User: How can a small helical binder grip a surface where oily side chains lie among charged ones and exposed backbone? The target is a TFIIB-type domain-containing protein from Pyrobaculum, and the binder has 88 residues.

Target: MVCPKCGSRDIVLLPTNEYVCKKCGYKWPMPQPDYMWIETEVKKAKLFEKFIDAPVENCEELLAQLLKELDEKNAKLLAAKILMQRAERRKLTATELKKLYEDAERCLQ

Starting binder: SEREERREKYSNEFLILVVLFLALDPDEESLERLLYFLQQEYNIAAGYREEIEEDPDDSEEELEKVEKRMKELEKGMNILEKGIAKLQ

A model of the two together, with the target as the first chain:
């Protein structure tokens, strides 16, 4: 992180939750943490843990479950990620692996 | 406030948050974004600790809570820093 005015890395956080650049004296408020982003990422991680080993085997069933809690874009990406991670973690035949990769690709369409 | 309720929900479980996030196998940009989030929370907690230390009537219990929270944040940041270093 650098001073937005002069580019110095010589920055101190004041007790008032403001940064001050020790080189040029510029002050700016510490940005609010992005709680909305972190809440979405936590939800995605919890759903991943729930479904990675669940008996839900295909793209359509995964999407149906994930859409209950996520918007379409996040649900599609997470479903594909689950299927691809299953392919990496499970001891599957070549035919089963090919099916999983095809299912993951279908989720993204 | 709604923001304060969210903060309290996650305040003592930052290691669990890091573990959950890593389960998504995130890229370097996402790891750096989570690291920045934890740094922001650490700075907020450090400011709160200073306020407690300036008021001699505040309870030792509140000081212990904020110091425990800062310790958990440091552990999470260390884990993320190591994860980012492996990707570089």
């Amino acid at each position: 992180m650098v001073c937005p005015k002069c580019g110095s890395r010589d920055i101190v956080l004041l007790p008032t939750n403001e940064y001050v650049c020790k080189k040029c004296g510029y002050k700016w408020p510490m940005p609010q943490p992005d709680y909305m982003w972190i809440e979405t990422e936590v939800k995605k991680a919890k759903l991943f843990e729930k479904f990675i080993d669940a008996p839900v085997e295909n793209c359509e069933e995964l999407l149906a479950q994930l859409l209950k809690e996520l918007d379409e874009k996040n649900a599609k990406l997470l479903a594909a990620k689950i299927l691809m991670q299953r392919a990496e973690r499970r001891k599957l035949t070549a035919t089963e692996l090919k099916k999983l990769y095809e299912d993951a690709e279908r989720c993204l369409q | 406030s709604e923001r304060e309720e969210r903060r309290e929900k996650y305040s003592n479980e930052f290691l669990i948050l890091v573990v959950l996030f890593l389960a998504l196998d995130p890229d370097e940009e996402s790891l750096e974004r989570l690291l920045y989030f934890l740094q922001q929370e650490y700075n907020i907690a450090a400011g709160y600790r200073e306020e407690i230390e300036e008021d001699p009537d505040d309870s030792e219990e509140e000081l212990e809570k904020v110091e425990k929270r800062m310790k958990e944040l440091e552990k999470g940041m260390n884990i993320l820093e190591k994860g980012i270093a492996k990707l570089q």

Expert: It has to cover the nonpolar patches while offering partners to the polar groups it cuts off from water. Every structure and outcome discussed here is computed, not measured. Each trial is compared with the baseline, meaning the best design so far.

User: Could you help me understand how R33→E affects recognition of the target?

Expert: Predicted recognition suffers. R33, on the binder's third helix, forms a salt bridge with target D34 and rests against target W37. The variant cannot be placed reliably, plausibly because glutamate brings a negative charge up to another one.

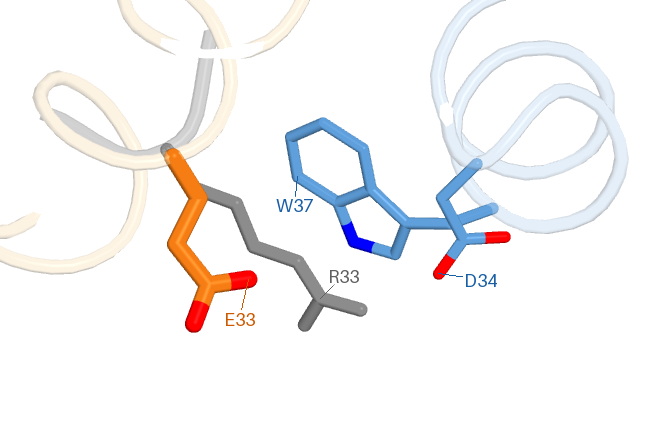
R33→E overlaid on the baseline pose near target D34 and W37, with the old side chain gray, the new one orange and target residues blue. The close-ups each come from a single predicted structure, whose polar contacts are dashed; some don't hold up in repeat predictions, and the text doesn't count them.

User: Would F21→P together with E41→L make the binder better?

Expert: Probably not; it looks worse in the prediction, with no dependable pose. Binder F21, in the second helix, touches target W37 and E41, while the binder's own E41 hydrogen-bonds to target Y35. Proline may disturb the helix and leucine cannot make that bond, but their effects are not separated here.

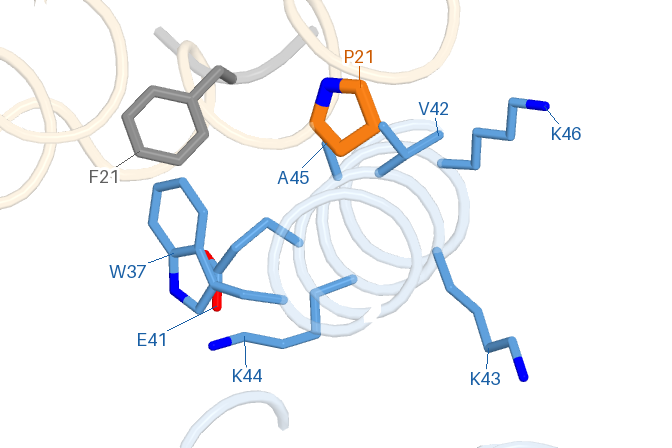
F21→P overlaid on the baseline pose, near target W37, E41 and A45.

User: Explain what F21→M does to binding.

Expert: It impairs predicted binding. Methionine is nonpolar but flexible, and no trustworthy pose emerges. It may be a poor substitute for a flat ring against target W37 and E41.

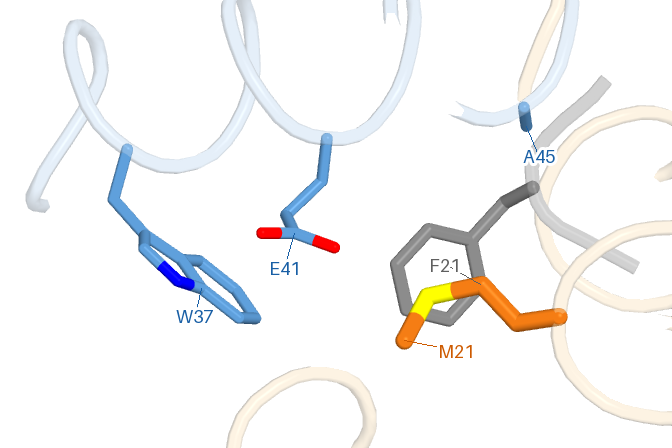
F21→M beside target W37, E41 and A45.

User: Up, down, or flat: binding after F21→I?

Expert: Down, as computed, with the binder's placement uncertain. Isoleucine branches close to the backbone and probably lacks phenylalanine's reach toward target W37.

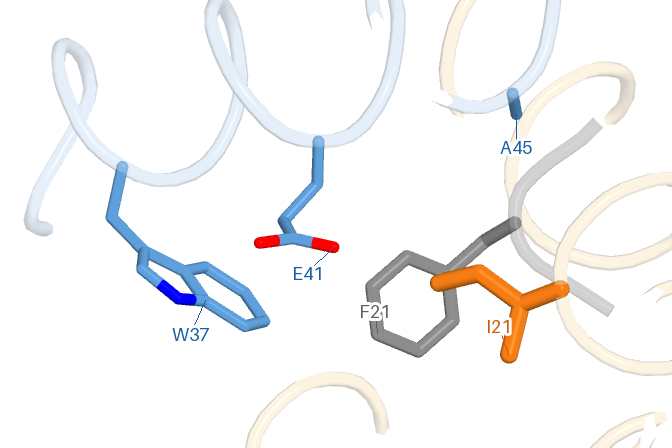
F21→I beside target W37, E41 and A45.

User: I'm curious whether L24→W leaves the target bound more firmly than the baseline does.

Expert: No, less firmly, according to the prediction. L24, in the binder's second helix, nestles against target K44, A45 and F48 and has a backbone hydrogen bond with target K81. The variant has no reliable pose; tryptophan may be too bulky there.

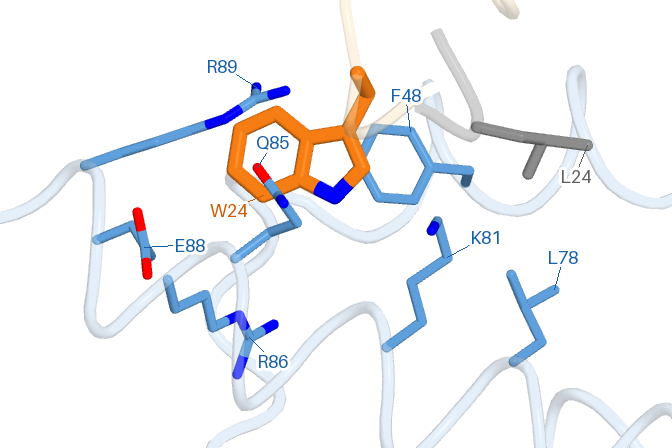
L24→W overlaid on the baseline pose, near target F48, L78, K81 and Q85.

User: How does F21→V affect the binder's recognition of the target?

Expert: Recognition is expected to suffer, and the pose is again unresolved. Like methionine and isoleucine, valine keeps the position oily but removes the ring beside target W37, which suggests that shape matters as well as hydrophobicity.

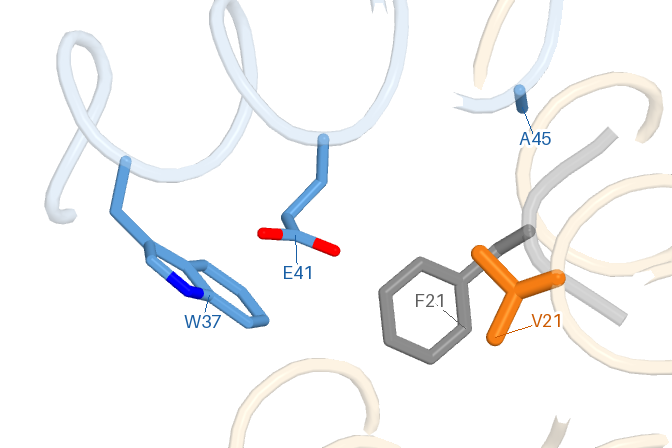
F21→V overlaid on the baseline pose, near target W37, E41 and A45.

User: Would Q40→Y make the binder better?

Expert: Probably, yes; it is predicted to improve and becomes the baseline. Q40, in the binder's third helix, hydrogen-bonds to the backbone of target P31 and touches target P33. Tyrosine spreads across target N17, M30, Q32 and P33, with a backbone hydrogen bond to N17, so its broad ring may cover this patch better.

The pose also shifts. The salt bridge to target E39 passes from binder R6 to K9, and binder Y10 meets target Y35, so the benefit need not be purely local.

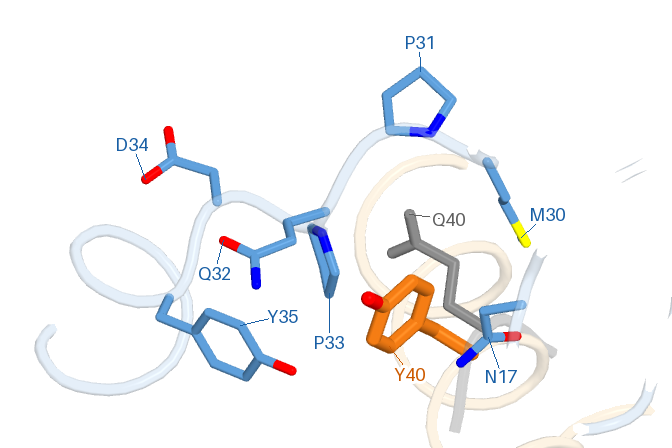
Q40→Y among target N17, M30, P31, Q32 and P33.

User: Explain what Y36→A does to binding.

Expert: It impairs modelled binding. Binder Y36, a helical turn from Y40, lies against target M30, P31 and P33 and hydrogen-bonds to the P31 backbone. Alanine only grazes M30, and a new contact between binder Q39 and target L13 apparently does not compensate.

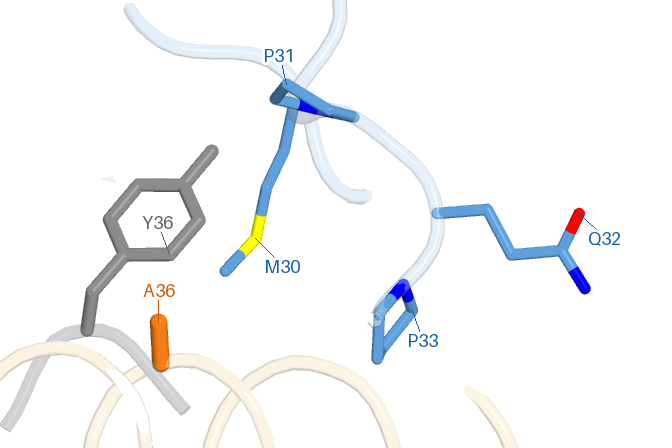
Y36→A beside target M30, P31 and P33.

User: Up, down, or flat after Y40→E?

Expert: Far down, in the prediction. The ring covering target M30 and P33 is gone, and no credible pose remains. A carboxylate is probably costly to bury against those nonpolar side chains.

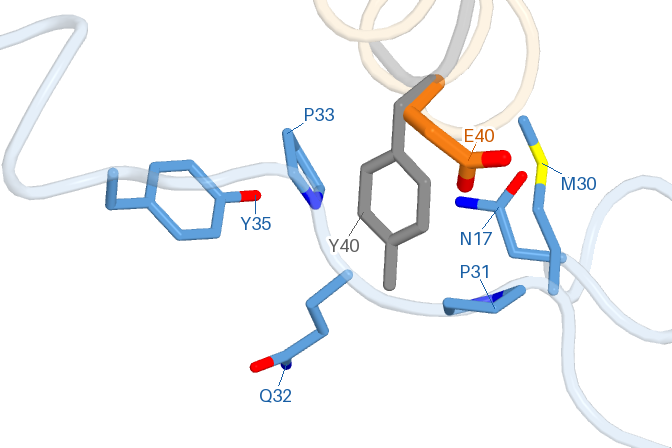
Y40→E overlaid on the baseline pose, near target N17, M30 and P33.

User: I'd like to know whether F37→V holds the target more firmly than the baseline does.

Expert: No, much less firmly, as modelled. F37, in the binder's third helix, contacts target P33, Y35 and I38, a nonpolar cluster well suited to a ring. Valine is likely too short to span it, and the variant's placement is uncertain.

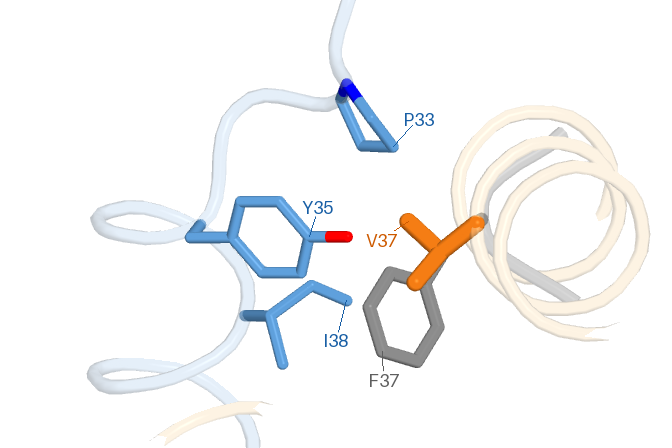
F37→V beside target P33, Y35 and I38.

User: Can you help me understand how F21→Y with Y40→H affects recognition?

Expert: Computed recognition suffers. In the shifted pose, binder F21 sits among target K44, A45, F48, L78 and K81, and tyrosine keeps those contacts. Binder H40 retains target M30 and P33 but loses N17 and Q32, while binder Y10 and S30 part from target I38 and W37, respectively. This trial cannot assign the loss to either replacement.

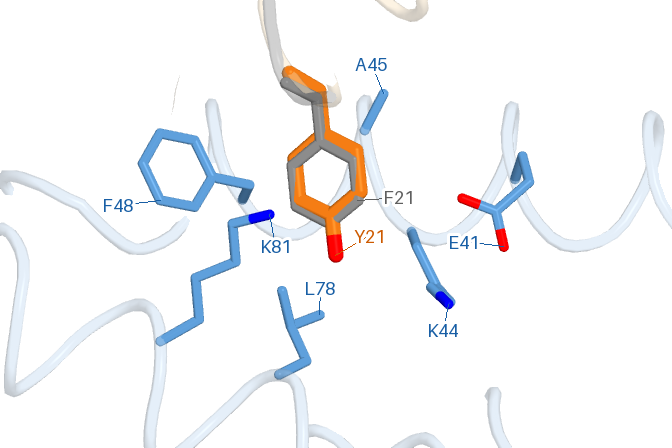
F21→Y among target K44, A45, F48, L78 and K81.

User: Would R33→S plus Y40→E make a better binder?

Expert: Probably not; the prediction is far worse and offers no reliable pose. The pair removes both the arginine that pairs with target D34 and the ring over target M30 and P33. Y40→E alone is already very damaging, so the serine's share is unknown.

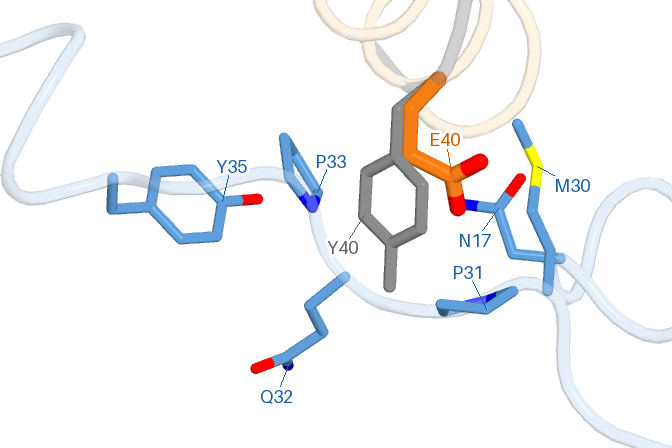
Y40→E overlaid on the baseline pose, with target N17, M30, Q32 and P33.

User: Explain what G47→W does to binding.

Expert: It weakens predicted binding. G47, in the binder's third helix, hardly reaches target P15, whereas tryptophan lies against P15 and T16. The second helix gains contacts too, but binder Y10 loses its contact with target Y35 and its hydrogen bond to target E39. Those losses may outweigh the gains, though the contacts do not settle it.

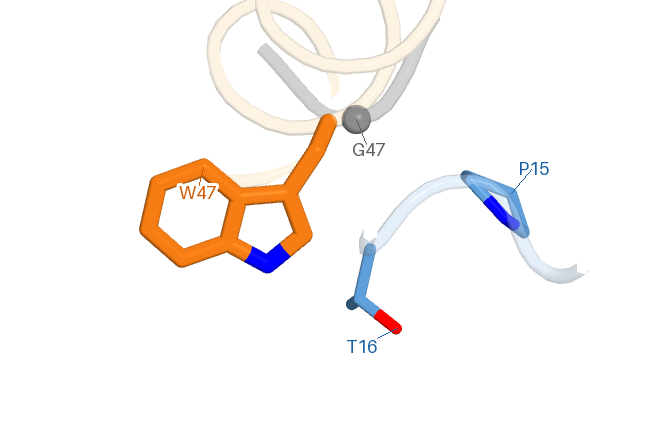
G47→W beside target P15 and T16.

User: Up, down, or flat: binding after Y40→L?

Expert: Sharply down, as computed, with no convincing pose. Leucine is nonpolar, like target M30 and P33, but has neither tyrosine's flat face nor a polar group. Hydrophobicity alone seems insufficient here.

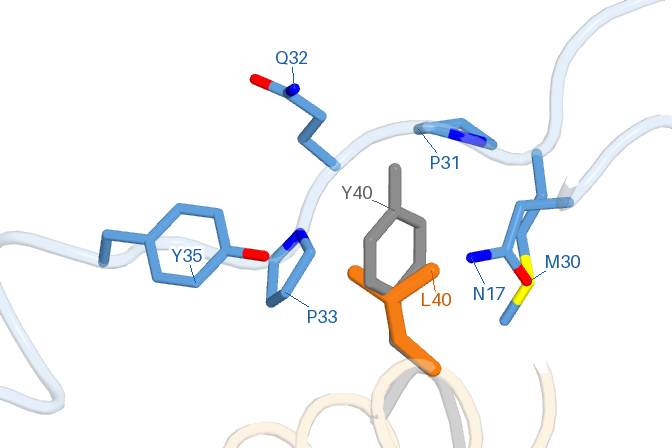
Y40→L overlaid on the baseline pose, near target N17, M30 and P33.

User: Does Y36→F leave the target more firmly bound than the baseline does?

Expert: No, less firmly, the prediction says. Phenylalanine keeps the contacts with target M30, P31 and P33 but loses the hydrogen bond to the P31 backbone. Since only the hydroxyl is removed, that bond probably contributes in this baseline.

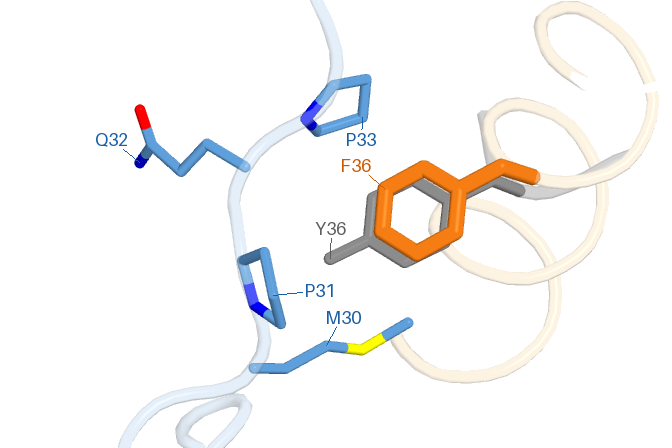
Y36→F beside target M30, P31 and P33.

User: What is the effect of I79→F on how well the binder recognises the target?

Expert: Predicted recognition improves, and F79 joins Y40 in the baseline. Neither side chain at this position in the binder's fourth helix makes lasting contact with the target. Elsewhere, binder L15 gains target I38 and binder S30 loses target W37. An effect on the binder's own packing is possible, but the contacts do not explain the gain.

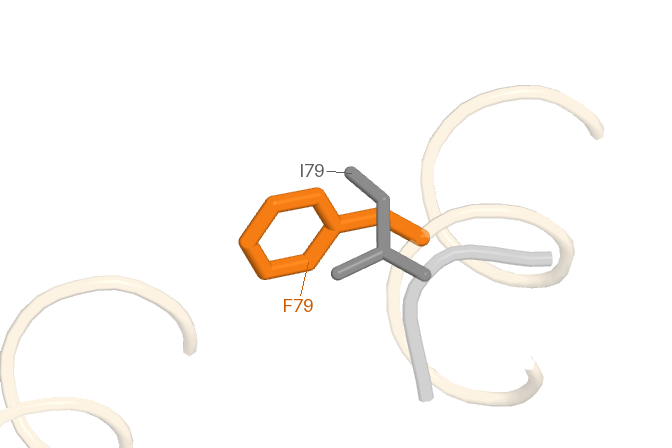
I79→F, with no target residue near enough to draw.

User: Would F14→E together with Y40→H make the binder better?

Expert: Probably, yes; the prediction improves, and both replacements enter the baseline. F14, in the binder's second helix, touches target V42 and K46; glutamate gives up V42 but adds a salt bridge with K46. Binder H40 keeps target N17, M30 and P33, loses Q32, and hydrogen-bonds to the P31 backbone in place of the bond with N17.

Elsewhere, binder Y10 picks up target V42, while binder K9 loses its salt bridge with target E39. The new charge pair is an appealing explanation, but neither replacement is tested alone.

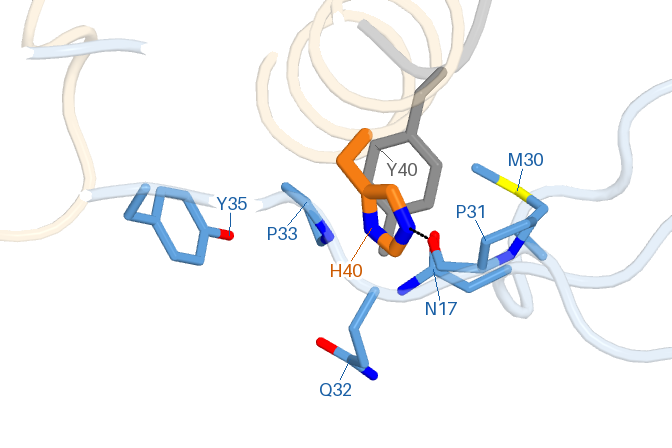
Y40→H among target N17, M30, P31 and P33.

User: Explain what F21→Y alone does to binding.

Expert: It is expected to impair binding, so F21 stays. Either ring contacts target K44, A45, F48, L78 and K81. Farther away, binder Q39 loses target L13 and its hydrogen bond to Y19, and binder S30 loses target W37, although binder Y36 regains its bond to the target P31 backbone. The hydroxyl may be awkward to bury, but the local contacts show no clear cause.

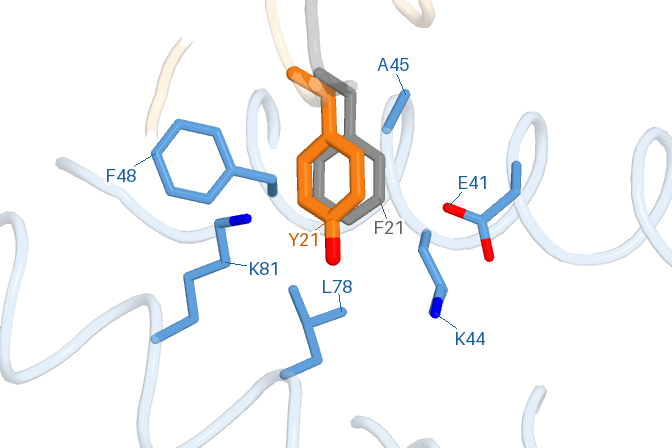
F21→Y beside target K44, A45, F48, L78 and K81.

User: Which design is best overall?

Expert: The one carrying F14→E, Q40→H and I79→F relative to the start. It is predicted to be far better than the starting binder, and its interface is modelled with confidence.

Final binder: SEREERREKYSNEELILVVLFLALDPDEESLERLLYFLQHEYNIAAGYREEIEEDPDDSEEELEKVEKRMKELEKGMNFLEKGIAKLQ

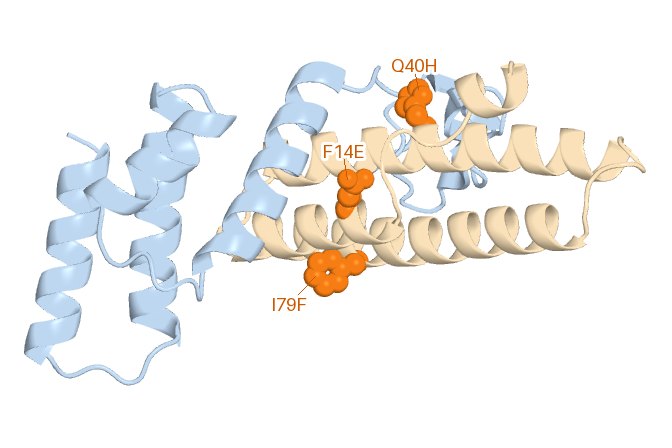
The final complex, with the target pale blue, the binder pale orange and side chains that differ from the start as orange spheres.

User: What does this target want from a binder?

Expert: The predictions favor aromatic rings on its nonpolar patches: binder F21 against target A45, F48 and L78, and binder F37 against target P33, Y35 and I38. Along the target loop from M30 to P33, they favor rings that can also hydrogen-bond, with tyrosine at binder position 36 and, at 40, tyrosine or histidine, the latter favored only alongside E14. Complementary charges complete the modelled interface, with binder R33 facing target D34 and binder E14 facing target K46. Away from the target, phenylalanine is preferred to isoleucine at binder position 79.

On the binder, the predictions argue against reversing the charge at 33, removing the rings at 21, 36, 37 or 40, and placing tryptophan at 24 or 47. Even a hydroxyl depends on its setting: predicted binding falls when one is removed at 36 and when one is added at 21.